The target is a VOC domain-containing protein.

Target sequence: MTGFADHRRIATITLVVADYDEAIAWYVGKLGFVLCDDIELGDGKRWVTVTPAVGQGPRLLLAEALDDVQKSRVGDQTGGRVVLFLETDDFARDHATMLENGVEFHETPRHEPYGTVAVFADLYGNLWDLIEPKR

Starting binder sequence: GLDEVERWLAELQREVQKRYEGDEEAQELIRILFKLLKRQIRKAKAKDLSPEEERRAAREMTKLILEYTRNLIRNLDQ

Here is the predicted structure of the unmutated complex.
Amino acid sequence: MTGFADHRRIATITLVVADYDEAIAWYVGKLGFVLCDDIELGDGKRWVTVTPAVGQGPRLLLAEALDDVQKSRVGDQTGGRVVLFLETDDFARDHATMLENGVEFHETPRHEPYGTVAVFADLYGNLWDLIEPKR
Amino acid sequence: GLDEVERWLAELQREVQKRYEGDEEAQELIRILFKLLKRQIRKAKAKDLSPEEERRAAREMTKLILEYTRNLIRNLDQ
């Protein structure tokens, strides 16, 4: 009988991208993410991960699309739903910086009982929430 | 030029590595970032650029290097 251990975690979440270096430039340059891995796997394939904060939460795997099915999902990974939630400790600071960097926000900030939130799009049109939870 | 940017990048890497001496996780992240940055410069140098195009590429590369390095340092210092 095998049971699950309590200390498991989601370590990596995949995002399909059109080009490794293009996606790195956007996530590192526009969102201030840190490049955590960039490992050659052969035949032009790479293991590329980024994170908003070293040592916290999961890493985002930037996976270059290999076939037509994967290419069709670039920018449309969740069919128009928010794909991921970027949590911040200071919404006003990060929202202002992201606007200055040219990040496309699809709404003005909303002040909800659970926090301050606004939807933004990445370079491919994947939707994210920027959210500062209410404490 | 791009040759000057490349020489400056090597100096910058040494300075950042000295700042985090003894922090092996930081050293690995620095090596990964600077490997990417070196690859970007080599790609730009491989193009057949006019003198004006090269000056523009060098300015853009300098901005990118500074932005990426600042983001890494900010993250490491938290």

All structures and binding effects described here were predicted by computation, not measured in a laboratory.

The first variant put valine in place of Ile32, isoleucine in place of Leu36 and phenylalanine in place of Leu72 in the starting binder, and was predicted to impair binding. In the binder's second helix, Ile32 had packed against target Leu35 and Asp37, and Leu36 against Ile24 and Leu35. Leu72, in its third helix, had touched target Val34. The swaps kept these positions hydrophobic but changed their shapes, and no reliable complex emerged. The starting design remained the template, the best design so far.

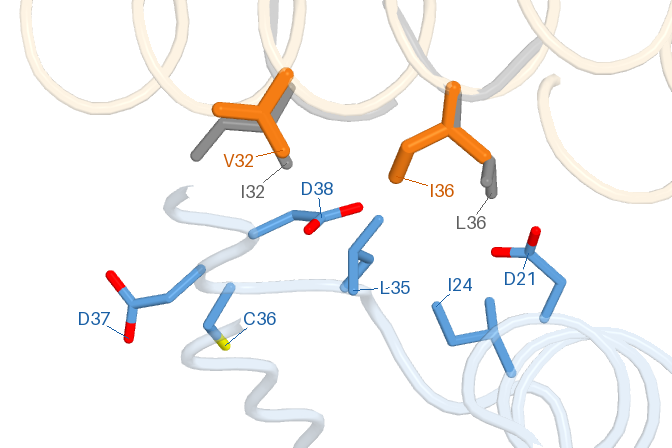
Isoleucine at binder position 36 and valine at 32, overlaid on the template's pose near target Ile24, Leu35 and Asp37, with old side chains gray, new ones orange and target residues blue. The close-ups each come from a single predicted structure, whose polar contacts are dashed; the discussion ignores those that don't recur across predictions.

Phenylalanine in place of Ile32, with valine in place of Asn75, was also predicted to impair binding. Asn75, in the third helix, had packed on target Val34 and hydrogen-bonded to the backbone of Pro52 and Val54 in a loop. A valine side chain cannot make such bonds, and phenylalanine may have crowded target Leu35, but the variant could not be placed with confidence.

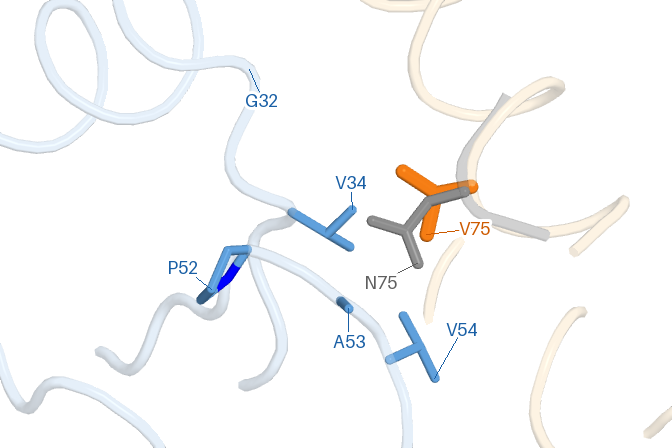
Valine at binder position 75, overlaid on the template's pose near target Val34, Pro52 and Val54.

With asparagine in place of Tyr68 and glycine in place of Asn75, predicted binding was again impaired. Tyr68, in the third helix, had rested on Val28 and Gly29 of a target helix. Asparagine offers little nonpolar surface, while glycine removes the side chain that bonded to the loop and tends to destabilize helices. The binding mode became uncertain.

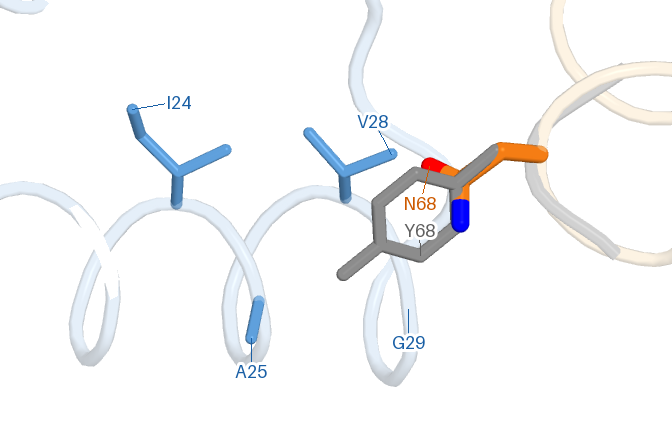
Asparagine at binder position 68, overlaid on the template's pose near target Val28 and Gly29.

Arginine in place of Glu28, together with valine in place of Ile32, was predicted to improve binding greatly. Glu28, in the second helix, had made no lasting contact. Arg28 formed a salt bridge with target Asp37 and a hydrogen bond to the backbone of Cys36, despite lying near the positive Arg59. Val32 kept the packing on Leu35 and Asp37 and added Cys36, while binder Glu67 slipped away from target Gly29. Reversing the charge beside an acidic strand plausibly helped, although neither swap was tested alone. This variant became the template.

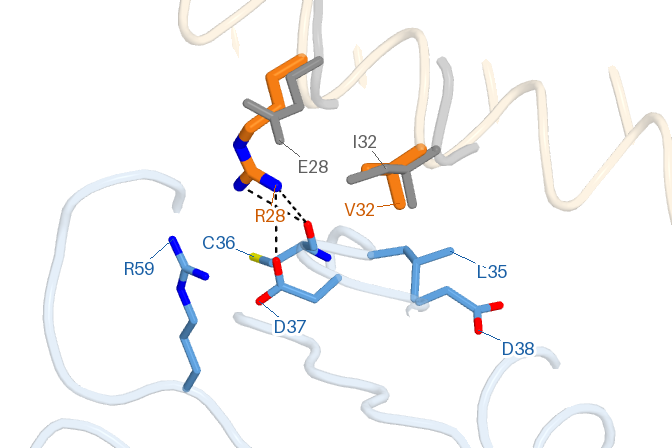
Arginine at binder position 28 and valine at 32, beside target Leu35, Cys36, Asp37 and Arg59.

The next variant had alanine in place of Glu25 and arginine in place of Lys43, and was predicted to impair binding severely. Both lay in the second helix, where Glu25 had no stable partner and Lys43 formed a salt bridge with target Asp21. No dependable pose was found. Since arginine keeps the positive charge, the old contacts did not readily explain the loss.

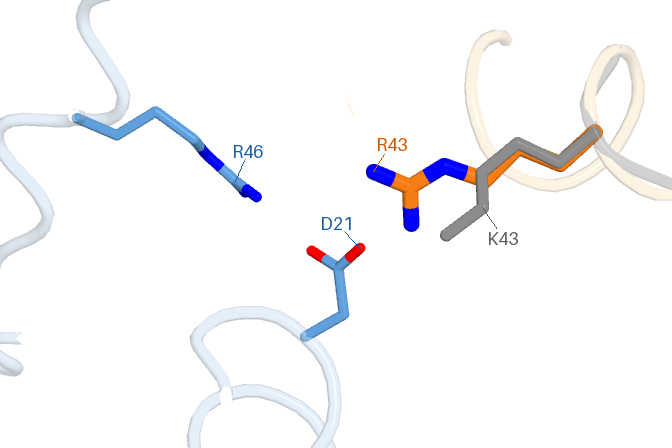
Arginine at binder position 43, overlaid on the template's pose near target Asp21 and Arg46.

Isoleucine in place of Leu29, histidine in place of Arg39 and tryptophan in place of Glu67 were together predicted to impair binding greatly. Leu29 had packed on target Cys36 and Val54, whereas isoleucine reached only Val54. Histidine lost the salt bridge from Arg39 to target Asp38, and binder Lys43 lost its bridge to Asp21. Trp67 packed on target Gly29 and Thr97 and bonded to the Gly29 backbone, and binder Glu25 paired with Arg59. These and other gains apparently could not offset the losses along the second helix.

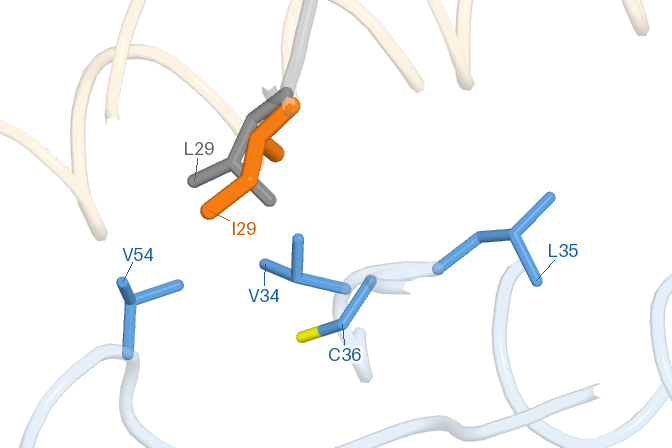
Isoleucine at binder position 29, beside target Cys36 and Val54.

A large impairment of binding was predicted for phenylalanine in place of Tyr68 with glutamine in place of Leu72. Tyr68 had packed on target Val28, and Leu72 on Val34. The swaps removed a hydroxyl and put a polar amide at a hydrophobic contact. Either might have mattered, but the modelled complex was too uncertain to tell.

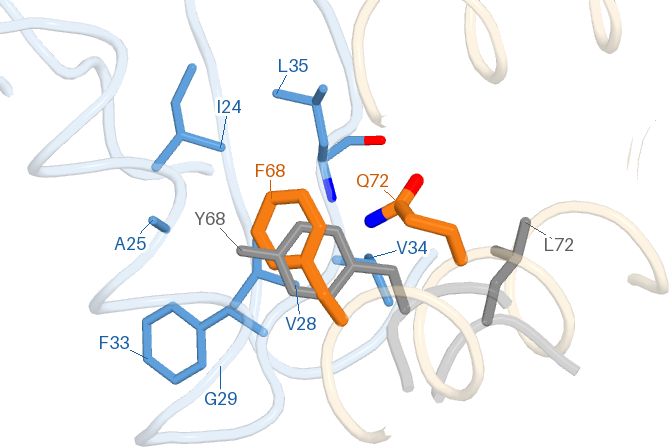
Phenylalanine at binder position 68 and glutamine at 72, near target Val28 and Val34.

Phenylalanine in place of Tyr68 was then paired with tyrosine in place of Glu67, and this too was predicted to impair binding severely. Glu67 had only grazed target Gly29, so little direct contact was at stake there. Neighboring rings may have fitted poorly against the target helix, though no trustworthy pose was available to show it.

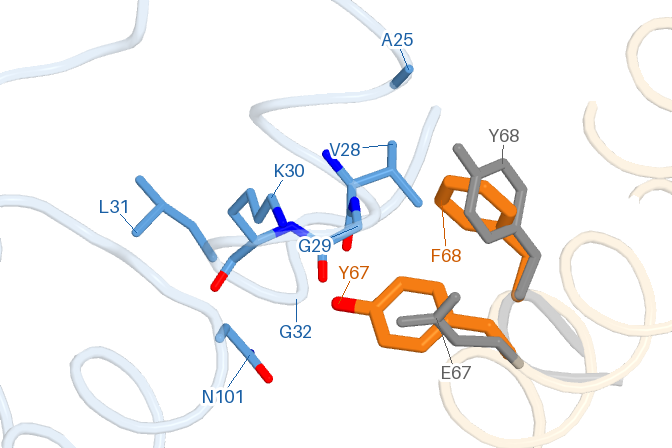
Phenylalanine at binder position 68 and tyrosine at 67, overlaid on the template's pose near target Val28, Gly29 and Lys30.

Another variant combined phenylalanine in place of Tyr68 with tryptophan in place of both Asn71 and Asn75. Predicted binding was greatly impaired. Asn71 had hydrogen-bonded to the backbone of target Gly32 and Phe33, and Asn75 to that of Pro52 and Val54. A small amide can donate and accept hydrogen bonds close to a backbone, which a bulky indole would struggle to mimic. The binder found no convincing position.

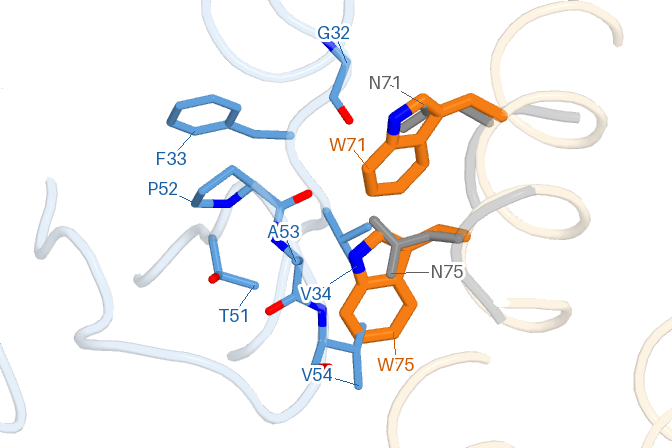
Tryptophans at binder positions 71 and 75, overlaid on the template's pose near target Gly32, Phe33, Pro52 and Val54.

Tyrosine in place of Leu36, lysine in place of Arg56 and glutamate in place of Lys63 were predicted to improve binding. Tyr36 kept the packing on target Ile24 and Leu35 and extended it to Asp21. Binder Gln40 gained a hydrogen bond to Asp21, and Tyr68 gained contacts with Ala25 and Gly29, although Leu72 left Val34. Positions 56 and 63 had no persistent target contact before or after, so the broader ring at 36 was the likeliest contributor, though it was not isolated. All three swaps entered the template.

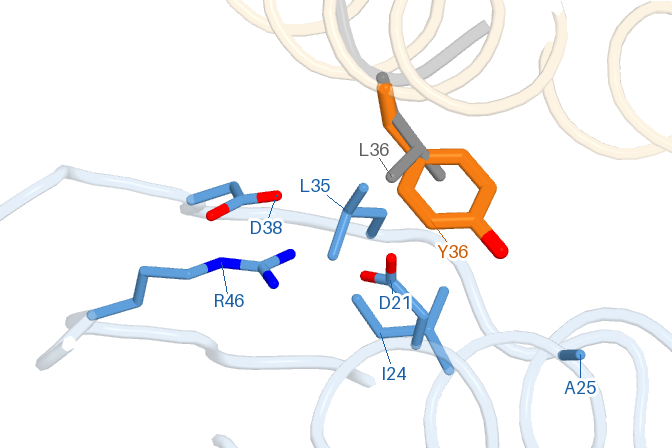
Tyrosine at binder position 36, beside target Asp21, Ile24 and Leu35.

Isoleucine in place of Val32, arginine in place of Lys35 and leucine in place of Arg39 were predicted to impair binding sharply. Ile32 still packed on target Leu35 and Asp37 but missed Cys36. Arg35, like the lysine, only brushed Asp38. Leu39 made no lasting contact, giving up the salt bridge that Arg39 formed with target Glu40 in this template. An uncharged side chain probably suited that acidic patch poorly, even with the positive target Arg46 nearby.

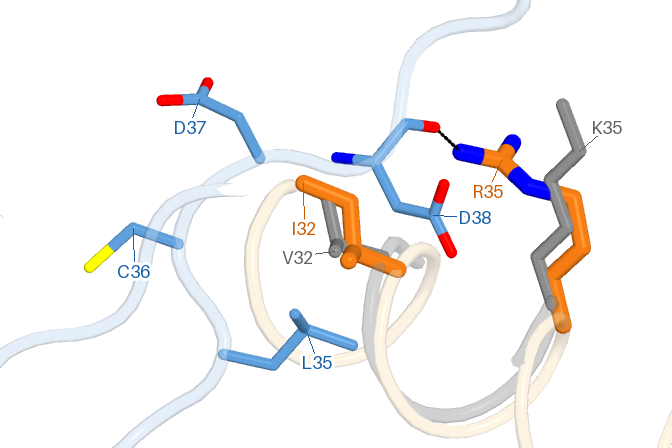
Isoleucine at binder position 32 and arginine at 35, beside target Leu35, Cys36, Asp37 and Asp38.

Lysine in place of both Arg28 and Leu29, with glycine in place of Lys43, brought a large predicted impairment of binding. Lys28 kept the charge that had paired with target Asp37. Lys29, however, put a charge where leucine had packed on Cys36 and Val54, and Gly43 could not bridge to Asp21. These were plausible costs, but the pose was unresolved.

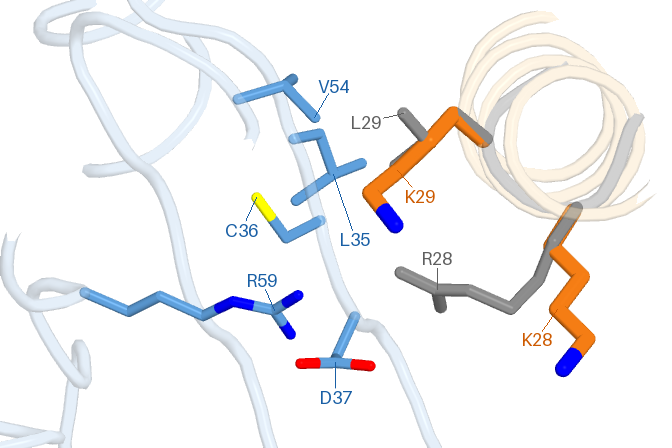
Lysines at binder positions 28 and 29, near target Cys36, Asp37, Val54 and Arg59.

Lysine in place of Arg28 returned alongside phenylalanine in place of Leu29 and glutamate in place of Tyr36, and binding was predicted to be severely impaired. Glutamate replaced a ring that had covered target Ile24 and Leu35 and brought negative charge toward Asp21. Phenylalanine may also have been too large beside Cys36 and Val54. No credible arrangement emerged to test either idea.

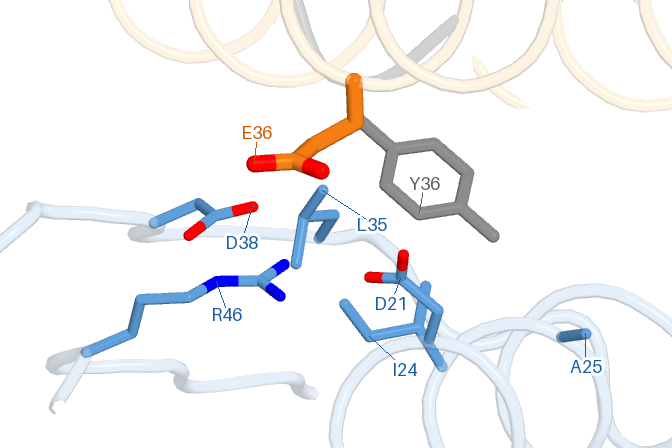
Glutamate at binder position 36, overlaid on the template's pose near target Asp21, Ile24 and Leu35.

Tryptophan in place of Arg28 and histidine in place of Arg39 were predicted to impair binding. Trp28 kept a hydrogen bond to the target Cys36 backbone and added packing on Ile39, but met Asp37 with a hydrogen bond instead of a salt bridge. His39 lost the pairing with Glu40. Both swaps eased the crowding of like charges near target arginines, yet attraction to the acidic residues seemed to matter more.

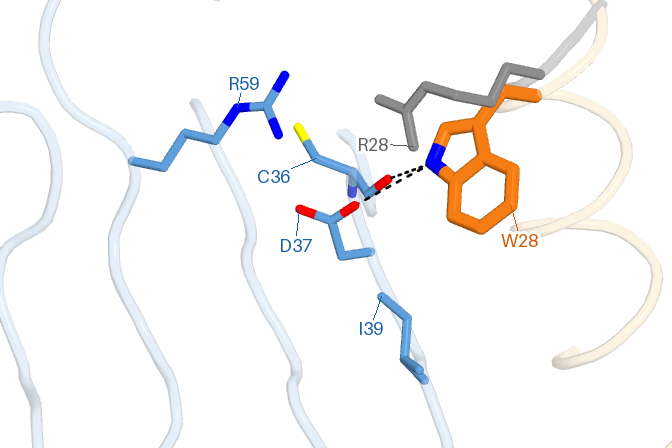
Tryptophan at binder position 28, beside target Cys36, Asp37 and Ile39.

For aspartate in place of Val32 and glutamate in place of Asn71, the prediction was greatly impaired binding. Val32 had packed on target Leu35, Cys36 and Asp37, where an acid would risk burial and repulsion. Glutamate, unlike Asn71, could not donate hydrogen bonds to the backbone around target Gly32. With no reliable pose, these explanations remained inferences.

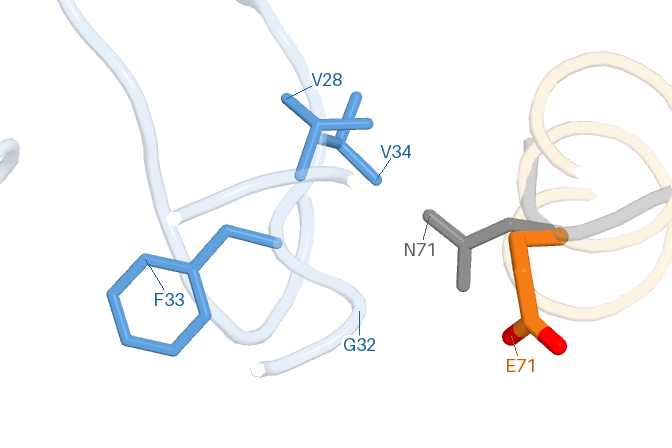
Glutamate at binder position 71, overlaid on the template's pose near target Val28, Gly32 and Phe33.

Threonine in place of Tyr68, on its own, was predicted to improve binding. Tyrosine had packed on target Val28 and Gly29 and bonded to the Ala25 backbone; threonine kept only Val28. Elsewhere, binder Tyr36 gained hydrogen bonds to the backbone of Asp21 and Ala25, and Leu29 reached Val34. Asn71 lost its bonds to Gly32 and Phe33, and Asn75 its packing on Val54. Removing the ring may have let Tyr36 settle against the target helix. The earlier asparagine had also been small, but it lacked threonine's methyl group and came with Leu36 and Gly75. Thr68 was carried into the template.

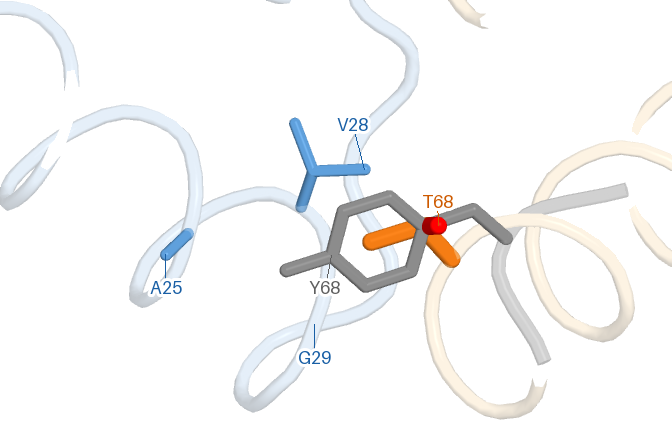
Threonine at binder position 68, beside target Ala25, Val28 and Gly29.

Lysine in place of Arg28, with isoleucine in place of Leu64, was predicted to impair binding. Lys28 preserved the contacts with target Cys36 and Asp37, but Ile64, in the third helix, lost the packing of leucine on Ala25. Binder Leu29 left Val34, Glu67 lost a salt bridge to Lys30, and Asn71 shifted its backbone bonds from Val28 to Gly32 and Phe33. The contacts hinted that the branching of isoleucine fitted less well, although lysine could not be cleared.

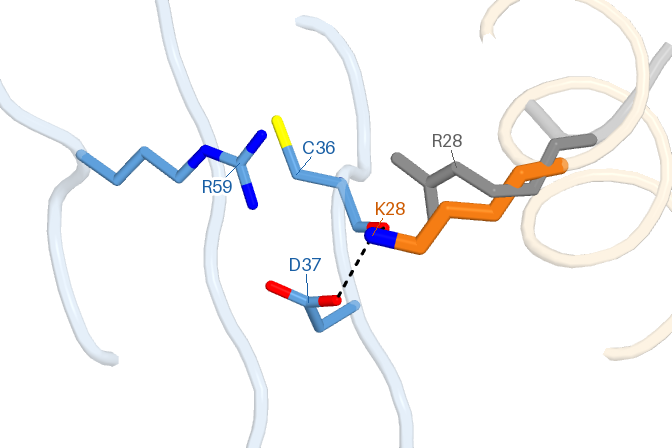
Lysine at binder position 28, beside target Cys36, Asp37 and Arg59.

The best design overall was therefore the template carrying Arg28, Val32, Tyr36, Lys56, Glu63 and Thr68. It had a confidently modelled interface and was predicted to bind far better than the starting design.

Final binder sequence: GLDEVERWLAELQREVQKRYEGDEEAQRLIRVLFKYLKRQIRKAKAKDLSPEEERKAAREMTELILETTRNLIRNLDQ

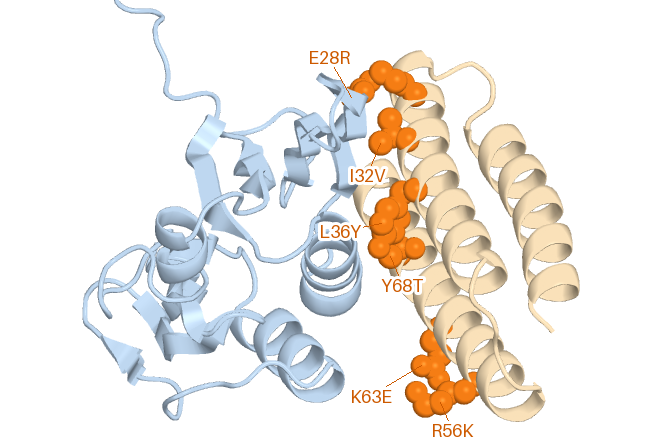
The final complex, with the target pale blue, the binder pale orange and the side chains that differ from the start as orange spheres.

The predictions favored a second helix that placed positive charge against the target's acids: binder Arg28 at Asp37, Arg39 at Asp21 and Glu40, and Lys43 at Asp21, supported by the polar Gln40. Between these charges, they favored Leu29 on target Val34, Cys36 and Val54, a compact Val32 on Leu35, and the broad, hydrogen-bonding Tyr36 over Asp21, Ile24 and Leu35.

In the third helix, they favored Leu64 on target Ala25, Glu67 opposite Lys30, a small Thr68 on Val28 and Leu72 on Val34, with the amides of Asn71 and Asn75 bonding to the target backbone. Variants fared worse when they removed the positive charges, put charged or polar groups at positions 29, 32 or 72, put an acid at 36, or replaced either asparagine. Most swaps came in combination, so these cautions were less firmly established than the predicted benefit of threonine at 68.